# Mutating a minibinder against RimM

The target is ribosome maturation factor RimM from Bacilli: MTYFNVGEIVNTHGIRGEVKVLATTDFTEERFVPGQVLYVSQKNSSPVKLTVKRHWSQKQFEILAFEEINDINEVEKYKGAQLQITSEQQSPLEEGAYYYREIIGLEVYSLEDELLGTISEVMETGANDVWVVKRPNGKEVLLPAIKDVIKKVDLEQQCVIVDWLEGLDEQ

The starting binder has 74 residues: RPKNRYNARAVVFPEFNMLVLIFPREEDQDRLIEDGEDAVREIARLENFPFKGILHMSAGRLKNGYWPVVFLEQ

The site includes a hydrophobic patch around target M123, V130, L142 and P144, and a more polar region around target E29, R54, H55 and K59. The binder meets it with its strands, loops and helices. Below, residues belong to the binder unless marked as the target's.

All structures and outcomes here are computed, and none has been checked by experiment. Each step is compared with the running best, initially the starting binder.

## 1. E34P + K63R + V70K

Helix residue E34 grazes target H13 and Q58, loop residue K63 contacts target E121, and V70 in strand 4 rests on target M123 and T125. Are these mutations likely to harm binding?

Prediction: Yes, likely harmful. The variant cannot be placed reliably. Proline may disturb the helix, and K70 may bring a charge against hydrophobic surface.

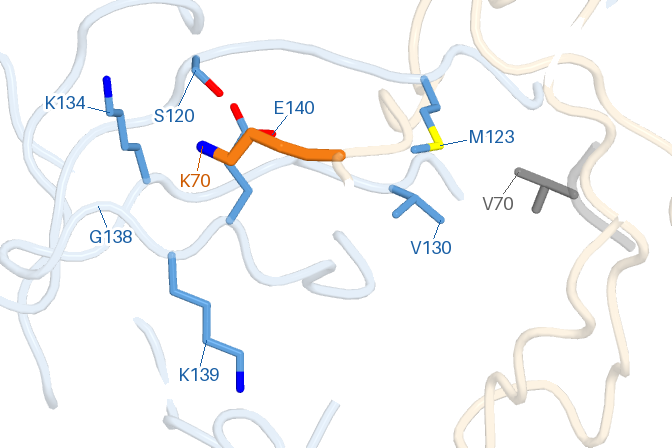
V70K overlaid on the earlier pose, with the old side chain gray, the new one orange and target residues, including M123 and V130, blue. In every panel, a dashed line is a polar contact in that particular model; the description keeps to bonds found in a majority of the models.

## 2. F13M + L55F + L72P

Among these strand residues, F13 touches target L142, P144 and L168, L55 meets target P34, and L72 meets target N128. Would the variant bind more weakly than the running best, or more strongly?

Prediction: More weakly, most likely. Its contacts are uncertain, but losing an aromatic ring or interrupting a strand with proline could be responsible.

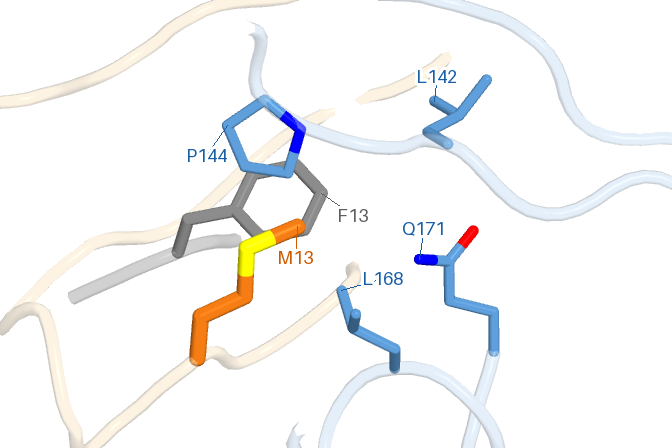
F13M beside target L142, P144 and L168.

## 3. F16M + V20D + L55F

Loop residue F16 nestles among target P144, I146, V149 and L165. V20 in strand 2 touches target L142, and L55 touches target P34. Is there any binding benefit?

Prediction: None; the set is a liability. No dependable pose emerges. Aspartate is a plausible cause, since burying a charge beside leucine is costly.

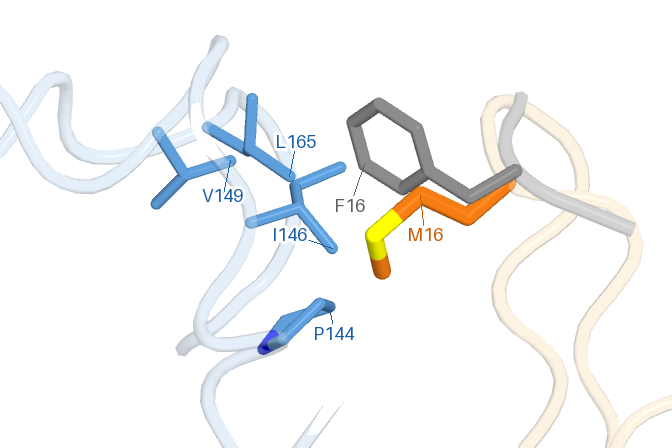
F16M overlaid on the earlier pose, near target P144, I146, V149 and L165.

## 4. M18Y + E26D + E37D

M18 in strand 2 lies against target V130 and P144. Helix residues E26 and E37 form salt bridges with target K59 and R54, respectively. Is this set likely to hurt binding?

Prediction: Yes, it probably hurts. The binding geometry is unresolved. Tyrosine may fit less easily than flexible methionine, while the aspartates keep their charge but lose reach.

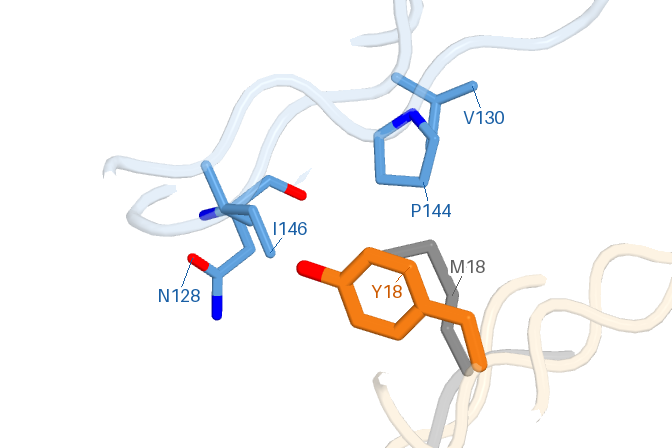
M18Y overlaid on the earlier pose, near target V130 and P144.

## 5. M18P + G36M + E37Y

M18 contacts target V130 and P144, E37 pairs with target R54, and loop residue G36 has no steady partner. Would binding be weaker or stronger?

Prediction: Weaker, most likely. There is no trustworthy pose to inspect, but proline lacks the backbone NH used in strand pairing, and tyrosine removes the charge behind the salt bridge.

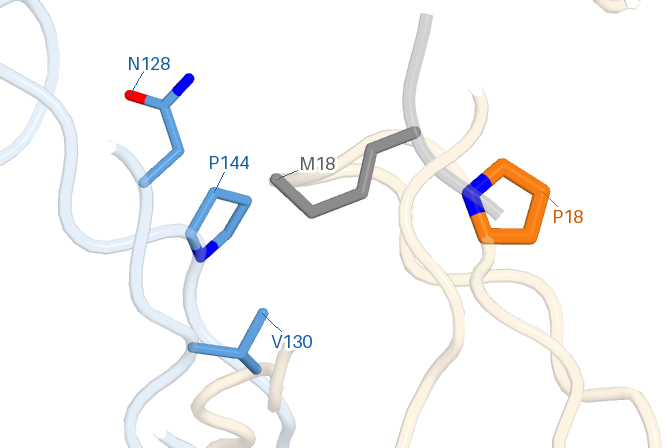
M18P overlaid on the earlier pose, near target N128, V130 and P144.

## 6. E26Q + I33L + H56D

In the first helix, E26 pairs with target K59 and I33 touches target Q58. H56 in strand 3 hydrogen-bonds to target E29 and the target T125 backbone, and leans on target P34 and H55. Does binding benefit?

Prediction: No benefit, no harm. The running best stays. The variant's placement is uncertain, and the old contacts do not explain why replacing the well-connected H56 is tolerated.

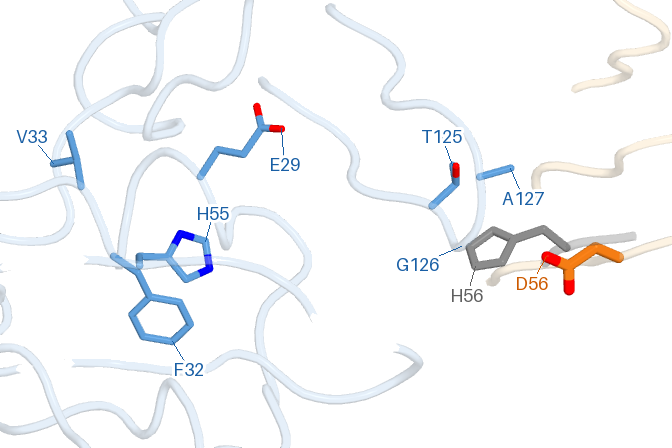
H56D beside target E29, H55 and T125.

## 7. E15K + P50T + V70L

Loop residues E15 and P50 make no steady target contact, while V70 touches target M123 and T125. Are these mutations likely to be harmful?

Prediction: Yes, likely harmful. Without a reliable pose, the effects of charge reversal, loop flexibility and added bulk cannot be separated.

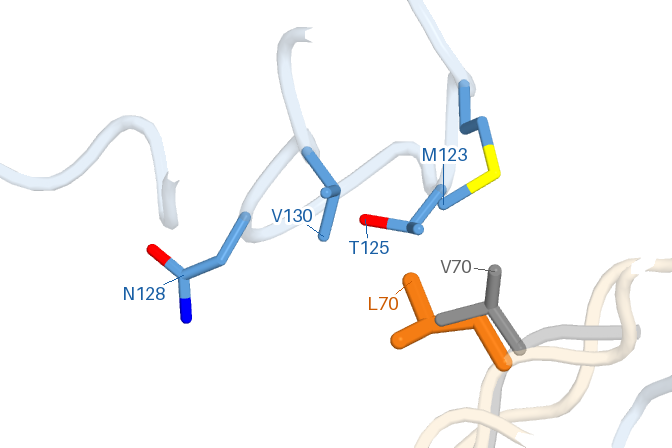
V70L beside target M123, T125 and V130.

## 8. F13I + F16I + D30L

F13 and F16 cover the hydrophobic patch around target P144, and helix residue D30 forms a salt bridge with target K59. Would this variant bind more weakly or more strongly?

Prediction: More weakly, most likely. Its new contacts are unknown. Isoleucines may cover the patch less fully than aromatic rings, and leucine cannot keep the salt bridge.

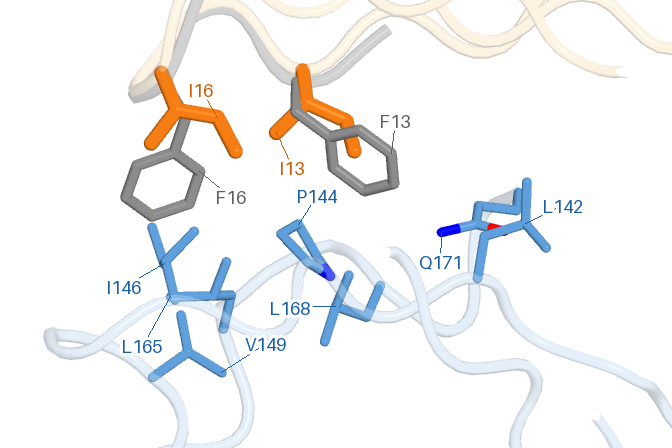
F13I + F16I overlaid on the earlier pose, near target L142, P144, I146 and L165.

## 9. E26A + E37I + L55F

E26 and E37 pair with target K59 and R54, and L55 sits against target P34. Is anything gained for binding?

Prediction: Nothing; the set is a liability. The model settles on no clear pose. Removing two acidic partners or crowding position 55 might account for the loss.

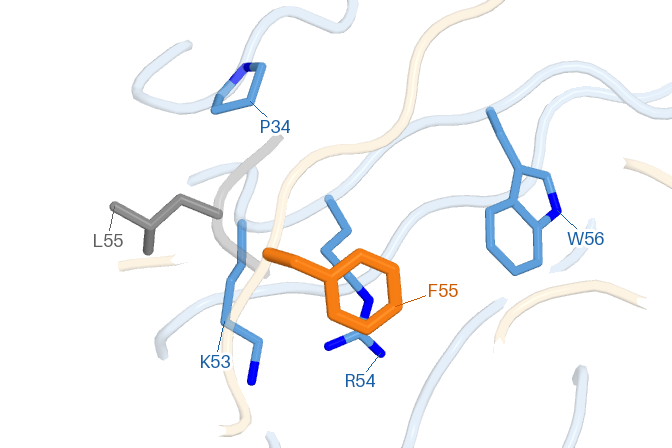
L55F beside target P34, R54 and W56.

## 10. V20I + I54N + V70L

V20 touches target L142, I54 in strand 3 touches target R54, and V70 touches target M123 and T125. Is binding likely to suffer?

Prediction: No, likely neutral, so the running best stays. The pose remains in doubt. Both valine replacements preserve hydrophobic character, and asparagine may be acceptable beside a polar arginine.

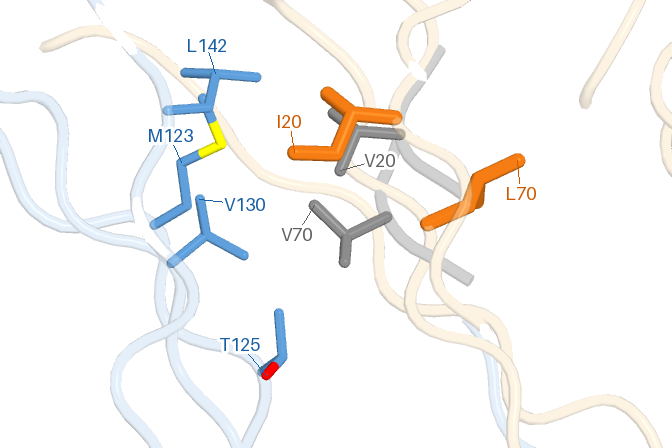
V20I + V70L overlaid on the earlier pose, near target M123, T125 and L142.

## 11. F13Y + I54V + L55Y

F13 meets target L142, P144 and L168, while I54 and L55 meet target R54 and P34, respectively. Would binding weaken or strengthen?

Prediction: Weaken, most likely. No firm placement is available, though a hydroxyl may suit the hydrophobic patch poorly. Every aromatic tried at position 55 accompanies a loss, always alongside other mutations.

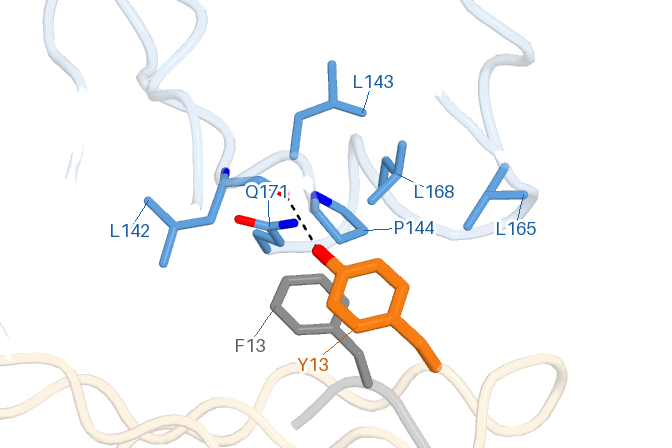
F13Y beside target L142, P144 and L168.

## 12. A10V + P24D + P68V

A10 in strand 1 and loop residue P24 have no steady target partners. P68 in strand 4 rests on target M123. Is there any binding benefit?

Prediction: Yes, a large predicted benefit. All three mutations enter the running best.

None of the new residues contacts the target steadily. Elsewhere, V20 gains target M123, E34 gains target K59, and L55 forms a backbone-to-backbone hydrogen bond with target H55. The E26 and E37 salt bridges disappear, as does I54's contact with target R54.

The benefit therefore seems indirect. Valine favors strands, so replacing alanine and proline may settle the sheet into a better shape, although no single mutation can be credited.

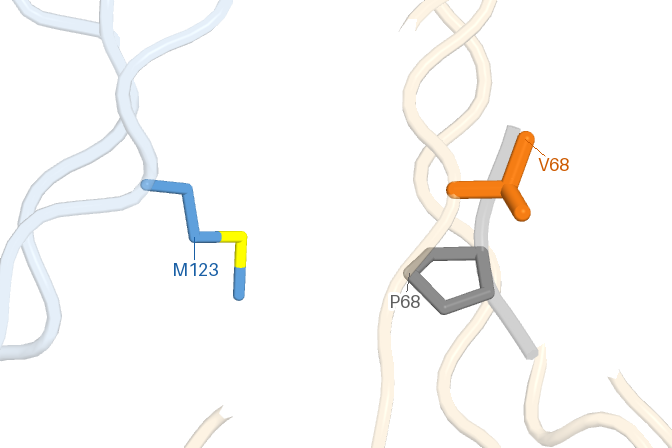
P68V beside target M123.

## 13. W67F + F71R + E73R

Strand 4 now presents W67 to target M123, E124 and T125, and F71 to target T125, A127 and N128. E73 forms a salt bridge with target R54. Are these mutations likely to harm binding?

Prediction: Yes, likely harmful. F67 retains only target M123, R71 hydrogen-bonds to target N128, and R73 has no steady partner. Other contacts rearrange, with I54 losing target W56. Reduced aromatic coverage and the charge reversal may outweigh the new hydrogen bond.

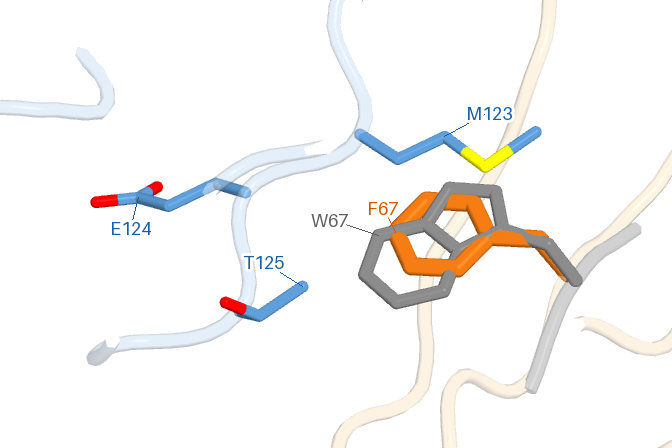
W67F beside target M123, E124 and T125.

## 14. E15K + G65S + V70L

E15 only brushes target L165. Neither loop residue G65 nor V70 has a steady target contact in the running best. Would the variant bind more weakly or more strongly?

Prediction: More strongly, most likely. All three mutations are carried forward.

The contacts do not explain the gain. The new residues have no steady partners, E34 loses target K59, L55 loses target P34, and H56 loses its bond to the target T125 backbone. E15K + V70L also appear in the unfavorable step 7, so the background or the third mutation seems to matter.

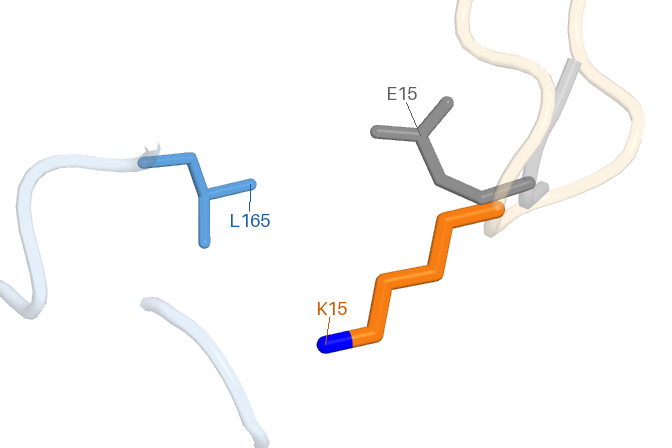
E15K beside target L165.

## 15. D30Y + H56I + L62Y

D30 pairs with target K59. H56 hydrogen-bonds to the target E29 backbone and touches target V33 and P34, while loop residue L62 lies on target E121 and M123. Does binding benefit?

Prediction: No, the set is a large liability. The variant has no reliable pose. Losing both a salt bridge and a hydrogen bond may contribute, as may a bulkier residue 62. The neutral result with H56D in step 6 cautions against blaming histidine's removal alone.

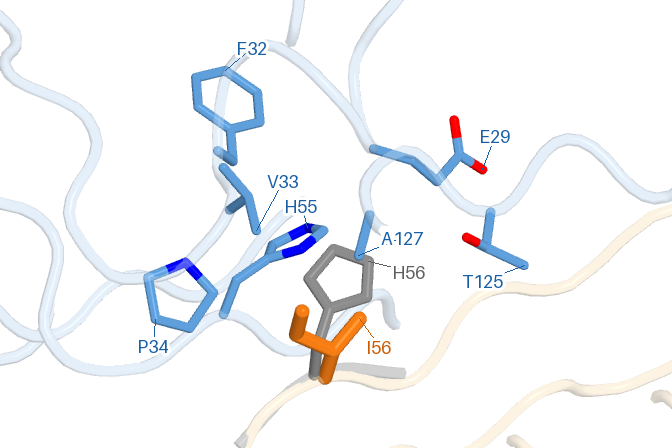
H56I overlaid on the earlier pose, near target E29, V33 and P34.

## 16. I22V + P50T + F71T

I22 in strand 2 skims target M123 and L142, P50 has no steady partner, and F71 rests on target A127 and N128. Is this set likely to be harmful?

Prediction: No, likely neutral, and it is not carried forward. V22 keeps the same faint contacts, neither threonine engages the target steadily, and V69 gains target V130. The F71 contacts may be dispensable, or their loss may be offset.

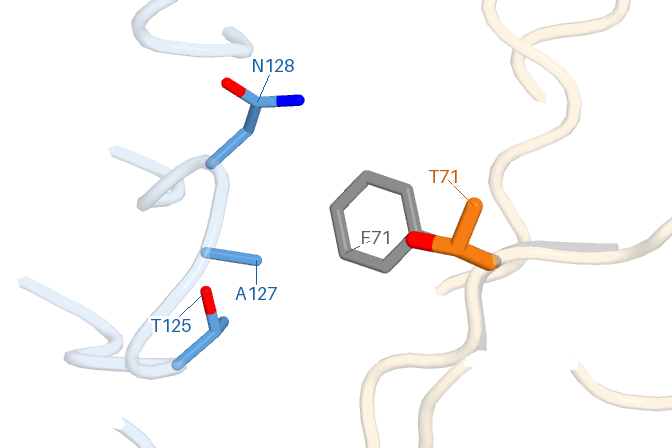
F71T beside target T125, A127 and N128.

## 17. G36I + L62M + W67V

G36 grazes target W56, L62 touches target E121 and M123, and W67 spans target M123, E124 and T125. Would binding be weaker or stronger?

Prediction: Much weaker, most likely. The binder shifts: M62 meets target V132, V67 scarcely reaches target M123, and I36 has no steady partner. Some contacts form elsewhere, but M18, V20 and E37 lose target V130, M123 and W56, respectively. Together with step 13, this suggests that tryptophan's broad ring helps hold the pose, though neither step isolates it.

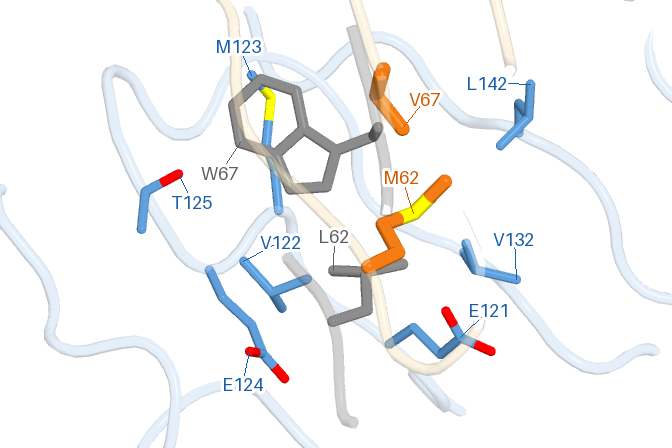
L62M + W67V beside target E121, M123, T125 and V132.

## 18. V20A + S58M + F71V

V20 contacts target M123 and L142, S58 in strand 3 contacts target E29 and T125, and F71 contacts target A127 and N128. Is there any benefit to binding?

Prediction: None; the set is a liability. A20 hardly reaches target L142, M58 adds target H55, and V71 keeps only target N128. M18 trades target V130 for target N128. Thinner packing at position 20 is a plausible cause, even though I22 and V69 gain target M123.

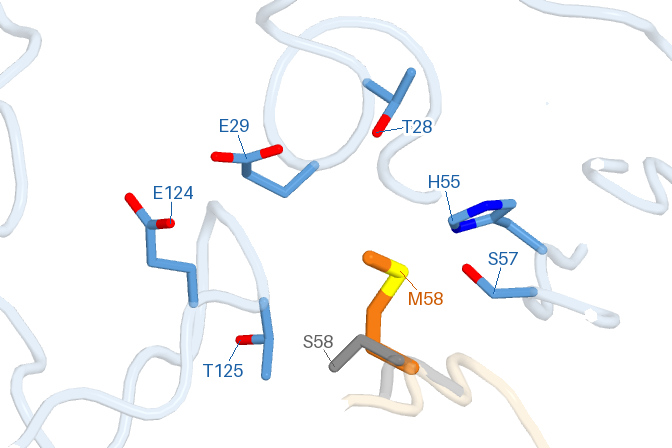
S58M beside target E29, H55 and T125.

## The overall best and what the target favors

The overall best comes from step 14 and carries A10V + E15K + P24D + G65S + P68V + V70L. It is predicted to bind far better than the start, with a confidently modelled interface.

Its sequence is: RPKNRYNARVVVFPKFNMLVLIFDREEDQDRLIEDGEDAVREIARLENFPFKGILHMSAGRLKNSYWVVLFLEQ

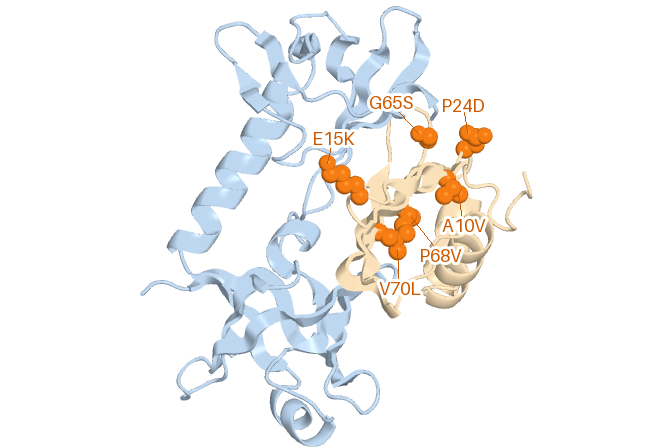
The whole final complex, with the target pale blue, the binder pale orange and side chains that differ from the start as orange spheres.

None of the retained mutations contacts the target steadily, so they may work by shaping the binder. Because every step combines mutations, preferences at individual positions remain inferences.

On the hydrophobic patch, the predictions favor phenylalanines at 13 and 16 around target P144, supported by nonpolar V11, M18 and V20 against target L142, V130 and M123. Along target E121 to T125, they favor leucine at 62 and a large aromatic at 67, with V69 alongside. F71 covers target A127 and N128 but appears more replaceable.

On the more polar side, the favored design keeps acidic D30 opposite target K59, and hydrogen-bonding H56 and small S58 near target E29. E37, I54 and M57 lie against target W56.

The predictions favor strand-friendly valines at 10 and 68. They argue against proline in strands, a charged or smaller residue at 20, aromatics at 55, and giving up the rings of F13, F16 or W67.